# An antibody Fv against a molybdopterin synthase sulfur carrier subunit

The starting design was an antibody Fv set against the molybdopterin synthase sulfur carrier subunit of Neptunomonas, with loops from both chains lying across the target's strands and adjoining loops. All structures and binding effects described here were computed, and none was measured.

Target: MIQLVFFASVREQLGRSEYQVAHCGGITVDELLTLVAQELGENAANLFADANLLVAINQEMAARTDKVNDSDEVAVFPPVTGG

Starting design: VH: QVQLVQSGAEVKKPGESLKISCKGSGYTSTVPFQGWVRQKPGKGLEWVGIIIIEFGDPRYSPSFQGLVTFSADKSSSTAYLQWSSLQASDTAIYYCARNAGKKRVKGLAVWGQGTTVTVSS VL: QSVLTQPPSASGTPGQRVTISCSGGSSNIGINRVNWYQQLPATAPKLLIYNNDQRPSGVSDRFSGSKSGTSASLAISGLQSVDEADYFCAARGGSPGGILFGGGTKLTVL

This is the structural model for those sequences.
């Protein structure tokens, strides 16, 4: 199982704070988000298409090309608007 | 070295407001996940929730929803825990804690020293 | 009552091996990794074991963890008086990004 957690405007736009995926890992964050969008529908697909979304694996900031392992938590955040 | 330094002990009466702080230092430029843990006298650890300092976005444990408010100041790397009206049952030590922020270490590797809050008449 | 169940106490003599159990369910330990925290008297907790069986830098190899199904175990070999502390298991659950703690086990070194 892989746990997704959605923060800030990502949570608000999806209408949910979390999602569990029945997957044993060995895929990238980007591949994981594609699988999630197939299950959650077009709004999720459009939101996850933004390459500027920030992601974390186990509370450590990550790239969408990083691998996700079984039992990982993947957090998704909106882009930082700059400081 | 990442460090968390919490504000000093507080003695309050029921009904008073309170805001305690947890200041982080030594960060390596990540988006900090700042957790809060309560420990009542002689009891175990209770998860209060987390805040994402960069976005000011809190997540509360269900048993704390509506009882506390988290906030953050990203310019000072400080998280806050606050009550609008303290009760005697809020008497506890409140820890802030976070992930180490390096490699895939899962869990609360960095802890503040704790802030003791005593609420009594 | 804690969702993660630990014995309230454990004891051993110096040099012995002690184990502390942590029992949960399919929605927490069954699908998530288990951590252990050590709390020495009058101090903040310390991460002792993460990812079921990994030790952070600076933690003695006398400490080991394991997980099987919906249960986890902390083992302390070569018991020393400085190991006298409270030990808490933890797993993700309860809320998004949240942690469930066990009720804690007070270890006494006789």
């Amino acid at each position: 199982m892989i746990q997704l957690v959605f923060f800030a405007s990502v949570r608000e736009q999806l209408g949910r704070s979390e999602y569990q995926v029945a997957h044993c890992g060995g895929i990238t964050v980007d591949e994981l988000l594609t699988l999630v969008a197939q299950e959650l529908g077009e709004n999720a697909a459009n939101l996850f298409a933004d390459a500027n979304l920030l992601v974390a694996i186990n509370q450590e900031m990550a790239a969408r090309t990083d691998k996700v392992n079984d039992s990982d938590e993947v957090a998704v955040f909106p882009p930082v608007t700059g400081g | 070295q990442v460090q968390l330094v919490q504000s000093g002990a507080e003695v309050k009466k029921p009904g008073e407001s309170l805001k305690i702080s947890c200041k982080g230092s030594g960060y390596t430029s990540t988006v900090p996940f700042q957790g809060w843990v309560r420990q009542k006298p002689g009891k175990g650890l209770e998860w209060v929730g987390i805040i994402i300092i960069e976005f000011g976005d809190p997540r509360y444990s269900p048993s704390f929803q509506g009882l506390v408010t988290f906030s953050a100041d990203k310019s000072s790397s400080t998280a806050y825990l606050q009550w609008s009206s303290l009760q005697a049952s809020d008497t506890a030590i409140y820890y802030c804690a976070r992930n180490a922020g390096k490699k895939r270490v899962k869990g609360l590797a960095v802890w503040g020293q704790g802030t003791t809050v005593t609420v009594s008449s | 009552q804690s969702v993660l169940t630990q014995p309230p106490s454990a004891s051993g003599t110096p040099g012995q091996r002690v184990t502390i159990s942590c029992s949960g369910g399919s929605s927490n330990i069954g699908i998530n990794r288990v951590n252990w925290y050590q709390q020495l008297p009058a101090t903040a907790p310390k991460l002792l074991i993460y990812n079921n069986d990994q030790r952070p830098s600076g933690v003695s190899d006398r400490f080991s963890g394991s997980k099987s199904g919906t249960s986890a175990s902390l083992a302390i070999s070569g018991l020393q008086s400085v190991d006298e502390a409270d030990y808490f298991c933890a797993a993700r659950g309860g809320s998004p990004g949240g942690i469930l703690f066990g009720g804690g086990t007070k270890l006494t070194v006789l």

Numbering runs sequentially along each chain, rather than by an antibody scheme. Heavy-chain F33, I52 and F55 covered the hydrophobic patch around target F7 and F77. Heavy-chain D57 paired with target R11, while the light chain reached target E18 and D70 to E73. Each step was compared with the baseline, the best design up to that point.

## The strands around target F7

Step 1 combined heavy-chain T30K with light-chain G97L. The threonine had grazed target M61, and the glycine target V5, Q59 and E73. The predicted consequence was stronger binding, and both substitutions entered the baseline. K30 stayed at the margin, whereas L97 packed against target V5, F7 and E73 and hydrogen-bonded to E73 through its backbone. Leucine plausibly covered hydrophobic surface that glycine could not, although neither substitution was tested alone.

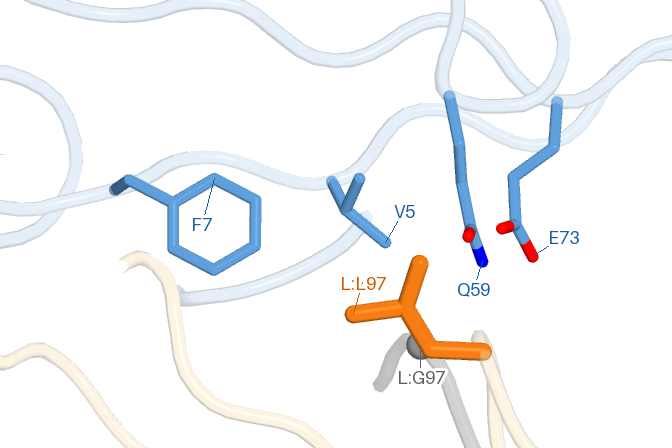
Light-chain G97L beside target V5, F7, Q59 and E73, with the old side chain gray, the new one orange and target residues blue. Throughout, dashed lines are the polar contacts of just the one model drawn; a bond that most other predictions lack is treated as absent in the text.

Step 2 made heavy-chain I52N, replacing an isoleucine that rested on target F7 and F77. Following this substitution, the target was predicted to be bound better than by the baseline, and it was kept. Asparagine retained only the F7 contact, while heavy-chain K30 settled against target M61 and heavy-chain F55 against target V80. Neighboring residues may have seated better, but the contacts give no clear explanation.

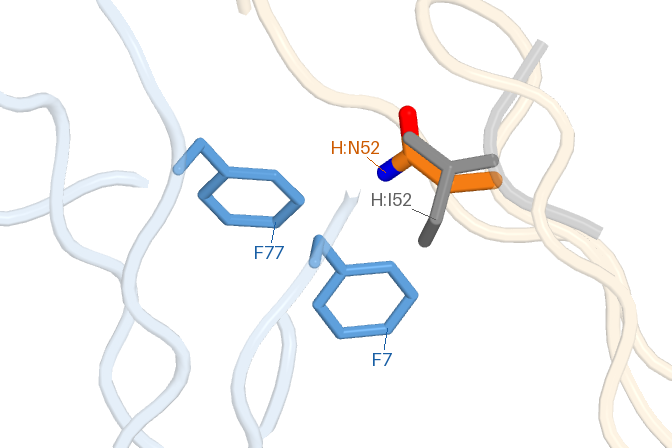
Heavy-chain I52N beside target F7 and F77.

Step 3 paired heavy-chain F33R with light-chain R92K. The phenylalanine had packed against target F7, Q59 and F77; the arginine had bonded to the target's S71 backbone and E73 carboxylate. The modelled effect on complex formation was a large loss, and the pair was discarded. The antibody shifted, with R33 leaving both target rings and forming a salt bridge to target E73, while K92 only brushed target Q3. Putting a charge in place of an aromatic contact was a likely, though unisolated, cause.

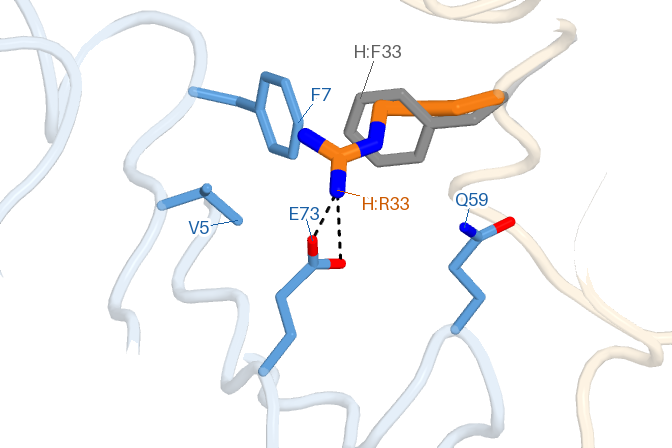
Heavy-chain F33R with target V5, F7, Q59 and E73, the old binder laid onto the new pose.

Step 4 introduced heavy-chain S29I and N99L. The serine had skimmed target M61; the asparagine had hydrogen-bonded to the backbone of target N58 and leaned on Q59. Predicted binding weakened greatly, and both were dropped. No reliable pose emerged, so the new contacts are unknown, but a leucine side chain cannot supply that hydrogen bond.

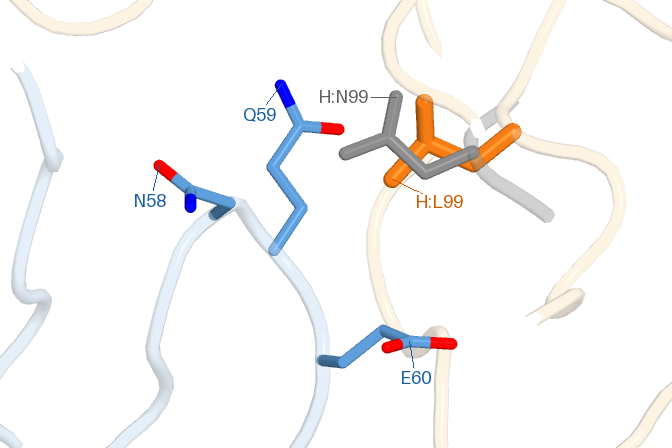
Heavy-chain N99L with target N58, Q59 and E60.

## The flanks at target E18 and E60

Step 5 made light-chain P96Y, where proline had lain against target Q3 and E18. The variant was expected to bind less well than the baseline and was set aside. Tyrosine packed against target V5 and E18 and added a backbone hydrogen bond to E18, while light-chain R92 lost its bond to target S71. Proline's rigidity may have been worth more than the new contacts.

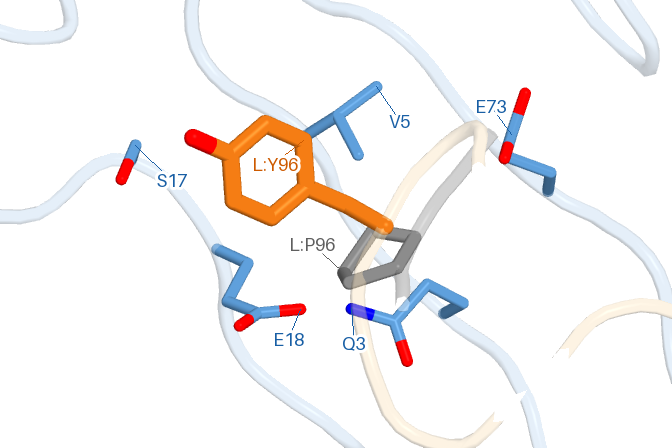
Light-chain P96Y among target Q3, V5, S17, E18 and E73.

Step 6 combined heavy-chain V31Y and E54A, at residues touching target F77 and V80, respectively. The computed result was a large loss, and neither was retained. Tyrosine lay against target E60 instead, alanine scarcely reached V80, and heavy-chain F33 also lost target F77. Together, the substitutions apparently loosened the cover over the hydrophobic patch.

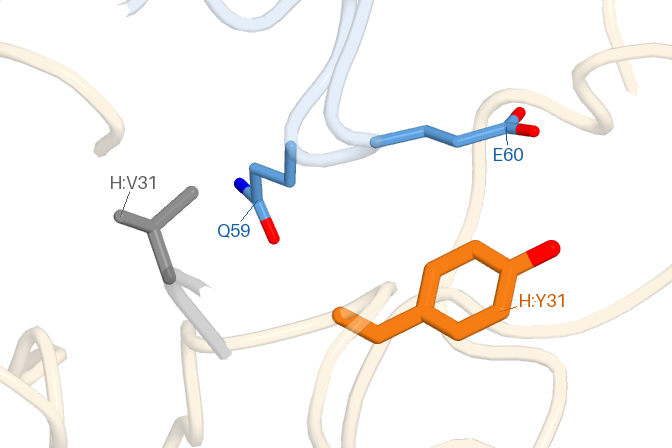
Heavy-chain V31Y near target Q59 and E60, the old binder laid onto the new pose.

Step 7 joined heavy-chain G101K to light-chain P96L. The glycine backbone had hydrogen-bonded to target E60, and the proline had touched target Q3 and E18. The predicted consequence was weaker binding, so the baseline stood. Lysine hardly met E60 despite its opposite charge. Leucine made the same contacts as tyrosine had, and light-chain L97 lost its bond to target E73. This again suggested a preference for proline, although G101K may have contributed.

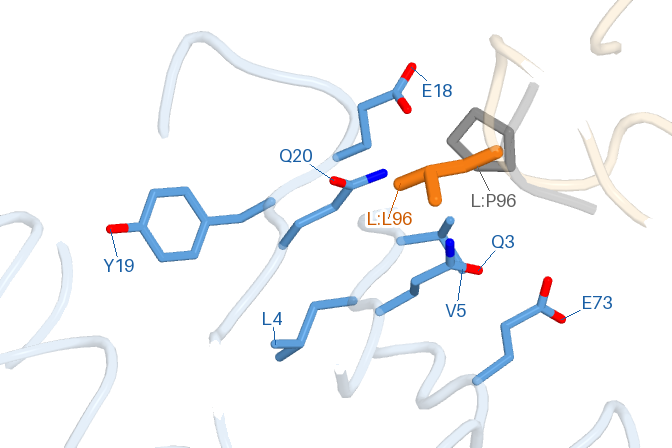
Light-chain P96L near target Q3, V5, E18 and E73.

Step 8 made heavy-chain K103R. The lysine had packed against target I57 and A62, bonded through its backbone to N58 and formed a salt bridge with D66. Afterward, the target was predicted to be bound about as well as before, and lysine was retained. Arginine traded those contacts for a backbone hydrogen bond to target E60, suggesting that the D66 bridge was dispensable.

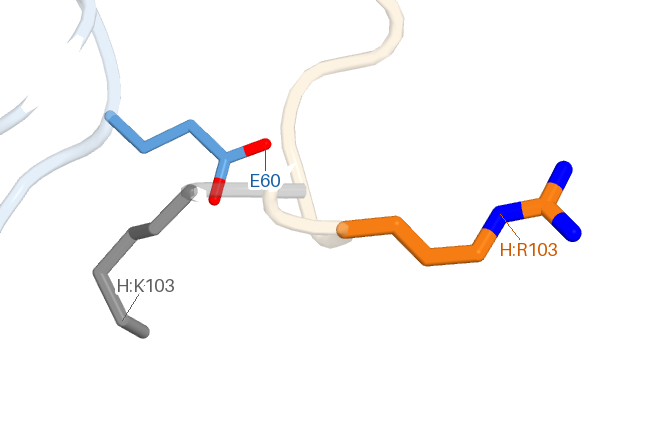
Heavy-chain K103R beside target E60, the old binder laid onto the new pose.

## The target's backbone and acidic rim

Step 9 made light-chain R33H, removing an arginine that hydrogen-bonded to the backbone of target D70. Modelled complex formation showed little difference, and the baseline was unchanged. Histidine only grazed target S71, so the lost bond apparently contributed little here.

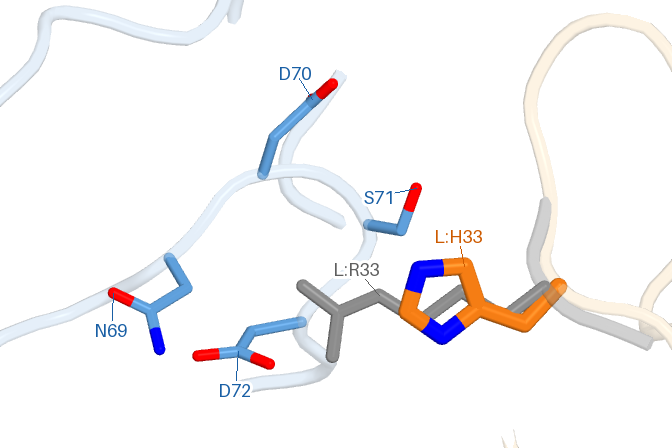
Light-chain R33H beside target N69, D70, S71 and D72.

Step 10 combined heavy-chain E54V and R59P. The glutamate had touched target V80; the arginine had bonded to the backbone of target F6 and packed against F7, close to the like charge of R11. Predicted binding weakened sharply, and the pair was rejected. Valine kept V80 and proline kept F7, but the F6 bond vanished. Losing that bond or distorting the heavy-chain backbone may have outweighed any relief of repulsion, although a cost from replacing E54 could not be excluded.

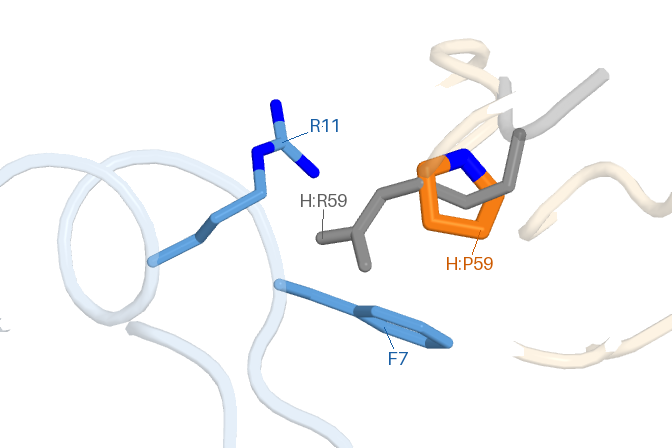
Heavy-chain R59P with target F7 and R11, the old binder laid onto the new pose.

Step 11 paired heavy-chain K102S with light-chain R92D. The lysine had brushed target E60, while the arginine bonded to the backbone of target S71 and formed a salt bridge with E73. Following these substitutions, the target was predicted to be bound better, and this design became the baseline. Serine remained peripheral, aspartate made no lasting contact, and heavy-chain G101 lost its bond to target E60. The contacts do not account for the gain.

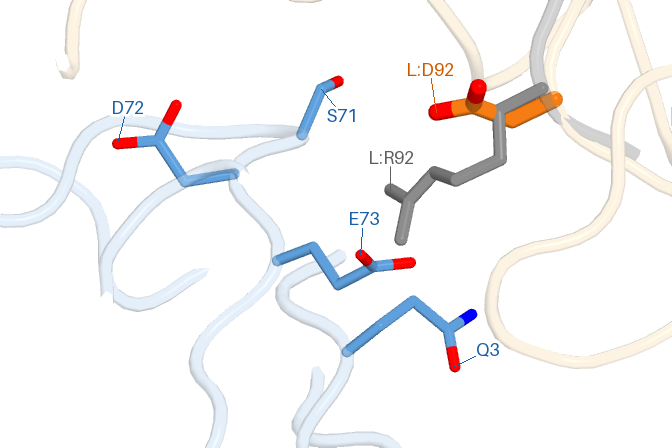
Light-chain R92D near target Q3, S71, D72 and E73.

Step 12 made heavy-chain K106P. The lysine had rested on target N58 and hydrogen-bonded to the S71 backbone. The computed effect was a large loss, and lysine stayed. Proline kept N58 but not the S71 bond, and light-chain R33 lost its bond to target D70. Proline probably both removed an anchor and constrained the loop unfavorably.

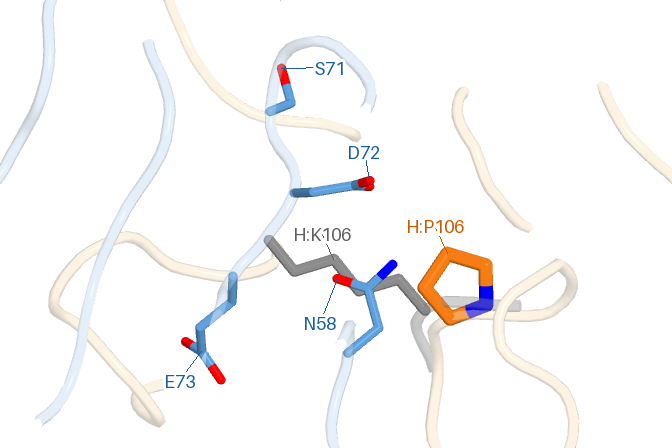
Heavy-chain K106P with target N58, S71, D72 and E73.

Step 13 combined heavy-chain S102T with light-chain R33H. The serine had grazed target E60; the arginine, besides bonding to target D70, now formed a salt bridge with D72. The predicted consequence was weaker binding, and both were discarded. Threonine stayed marginal and histidine made no persistent contact. The D72 bridge, absent from the baseline of step 9, may have made arginine harder to replace.

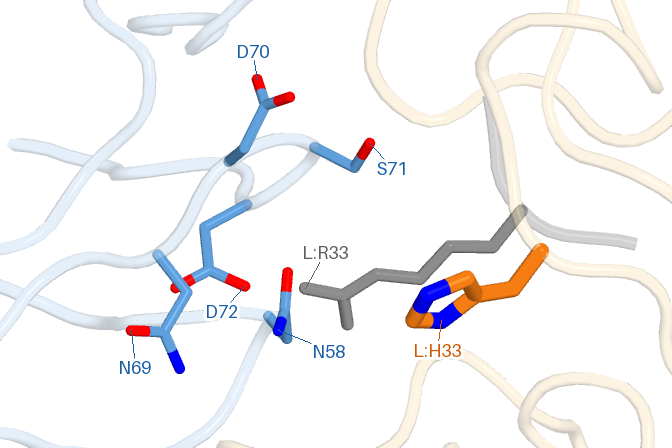
Light-chain R33H near target N58, D70, S71 and D72.

## The edges of the interface

Step 14 paired heavy-chain S102T, again beside target E60, with light-chain G94S, where glycine had no regular contact. The variant was expected to bind about as well as the baseline and was not adopted. Threonine still only skimmed E60, while the S94 backbone bonded to target Q3. This apparent tolerance of threonine pointed toward R33H as the liability in step 13.

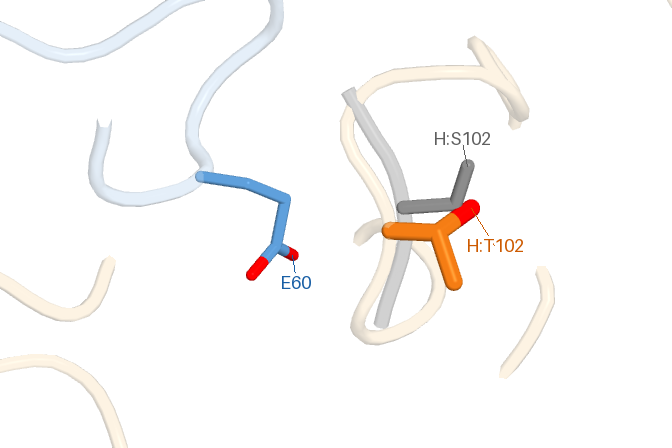
Heavy-chain S102T beside target E60.

Step 15 joined heavy-chain K30P to light-chain R33H. The lysine had packed against target M61, and the arginine had held target D70 and D72. The modelled outcome was a loss, leaving the baseline in place. Proline preserved the M61 contact; histidine moved to target S71, packing there and bonding through its backbone. Light-chain D92 also came near the like charge of target E73. Losing the D72 bridge was again a plausible cause, though not the only one.

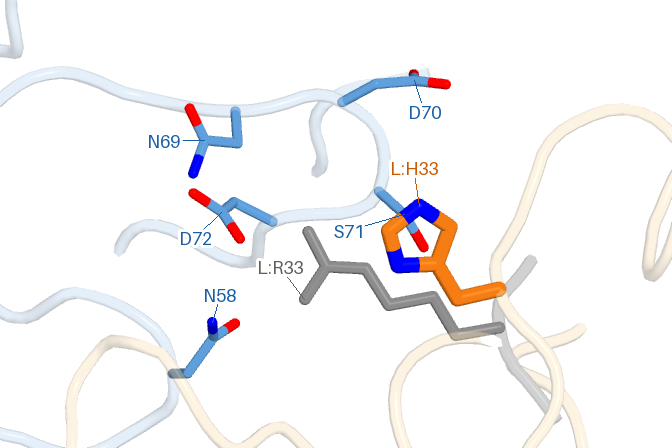
Light-chain R33H with target N58, D70, S71 and D72.

Step 16 introduced heavy-chain R104G and L108P, at positions without consistent target contacts in this baseline. Predicted binding weakened, and neither was kept. The new residues also stayed clear of the target, yet light-chain L97 lost target V5 and F7, and light-chain P96 lost target E18. Altered heavy-chain loop geometry may have carried across to the light chain.

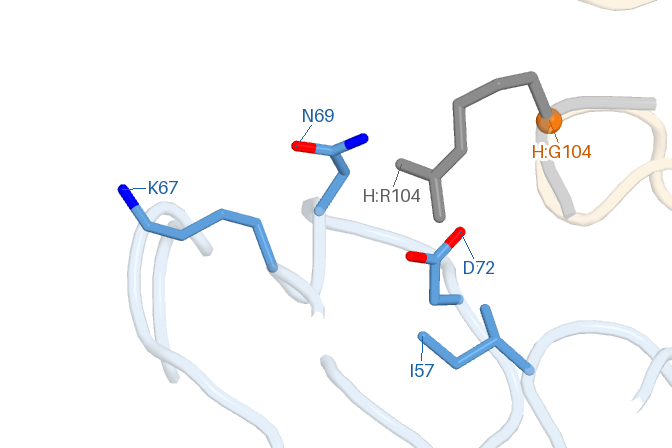
Heavy-chain R104G with target I57, K67, N69 and D72.

Step 17 made light-chain I31D, where the backbone had hydrogen-bonded to target S71. The target was predicted to be bound about as well as by the baseline, which was retained. Aspartate only brushed S71, suggesting that this peripheral bond mattered little.

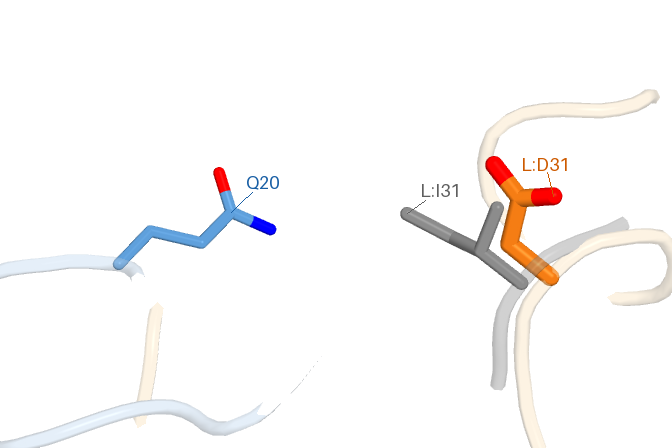
Light-chain I31D with target Q20.

## What the target asks of a binder

The best design came from step 11 and was predicted to bind far better than the start, with a confidently modelled interface. It carried heavy-chain T30K, I52N and K102S, and light-chain R92D and G97L.

Final design: VH: QVQLVQSGAEVKKPGESLKISCKGSGYTSKVPFQGWVRQKPGKGLEWVGIINIEFGDPRYSPSFQGLVTFSADKSSSTAYLQWSSLQASDTAIYYCARNAGSKRVKGLAVWGQGTTVTVSS VL: QSVLTQPPSASGTPGQRVTISCSGGSSNIGINRVNWYQQLPATAPKLLIYNNDQRPSGVSDRFSGSKSGTSASLAISGLQSVDEADYFCAADGGSPLGILFGGGTKLTVL

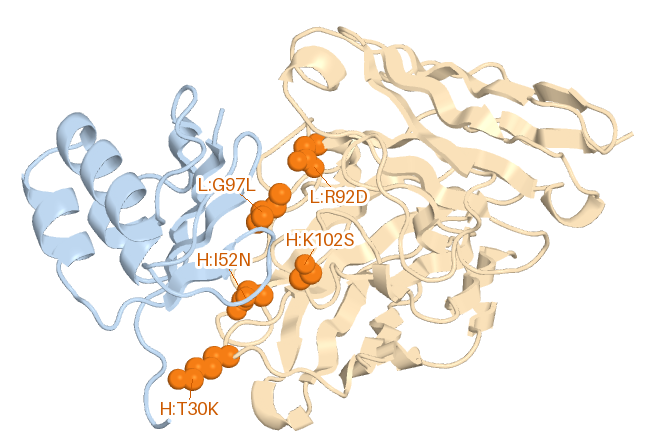
The final complex, with the target pale blue, the binder pale orange and side chains that differ from the start as orange spheres.

The predictions favor hydrophobic cover over target V5, F7, F77 and V80: aromatic rings at heavy-chain 33 and 55, a compact valine at heavy-chain 31 and leucine at light-chain 97. Beside them, heavy-chain 52 preferred asparagine to isoleucine.

Around this patch, they favor side chains that hydrogen-bond to the target backbone: heavy-chain R59 to F6, N99 to N58 and K106 to S71. Heavy-chain D57 paired with target R11 in both the starting and final designs but was never varied. Light-chain R33 appeared useful once it reached target D72, whereas the bridges to target D66 and E73 could be given up.

The predictions argue against a charge at heavy-chain 33, proline at heavy-chain 59, 106 or 108, and replacing light-chain P96 with a larger residue. Of these cautions, only K106P and P96Y rest on single substitutions; the others came from paired changes and remain less certain.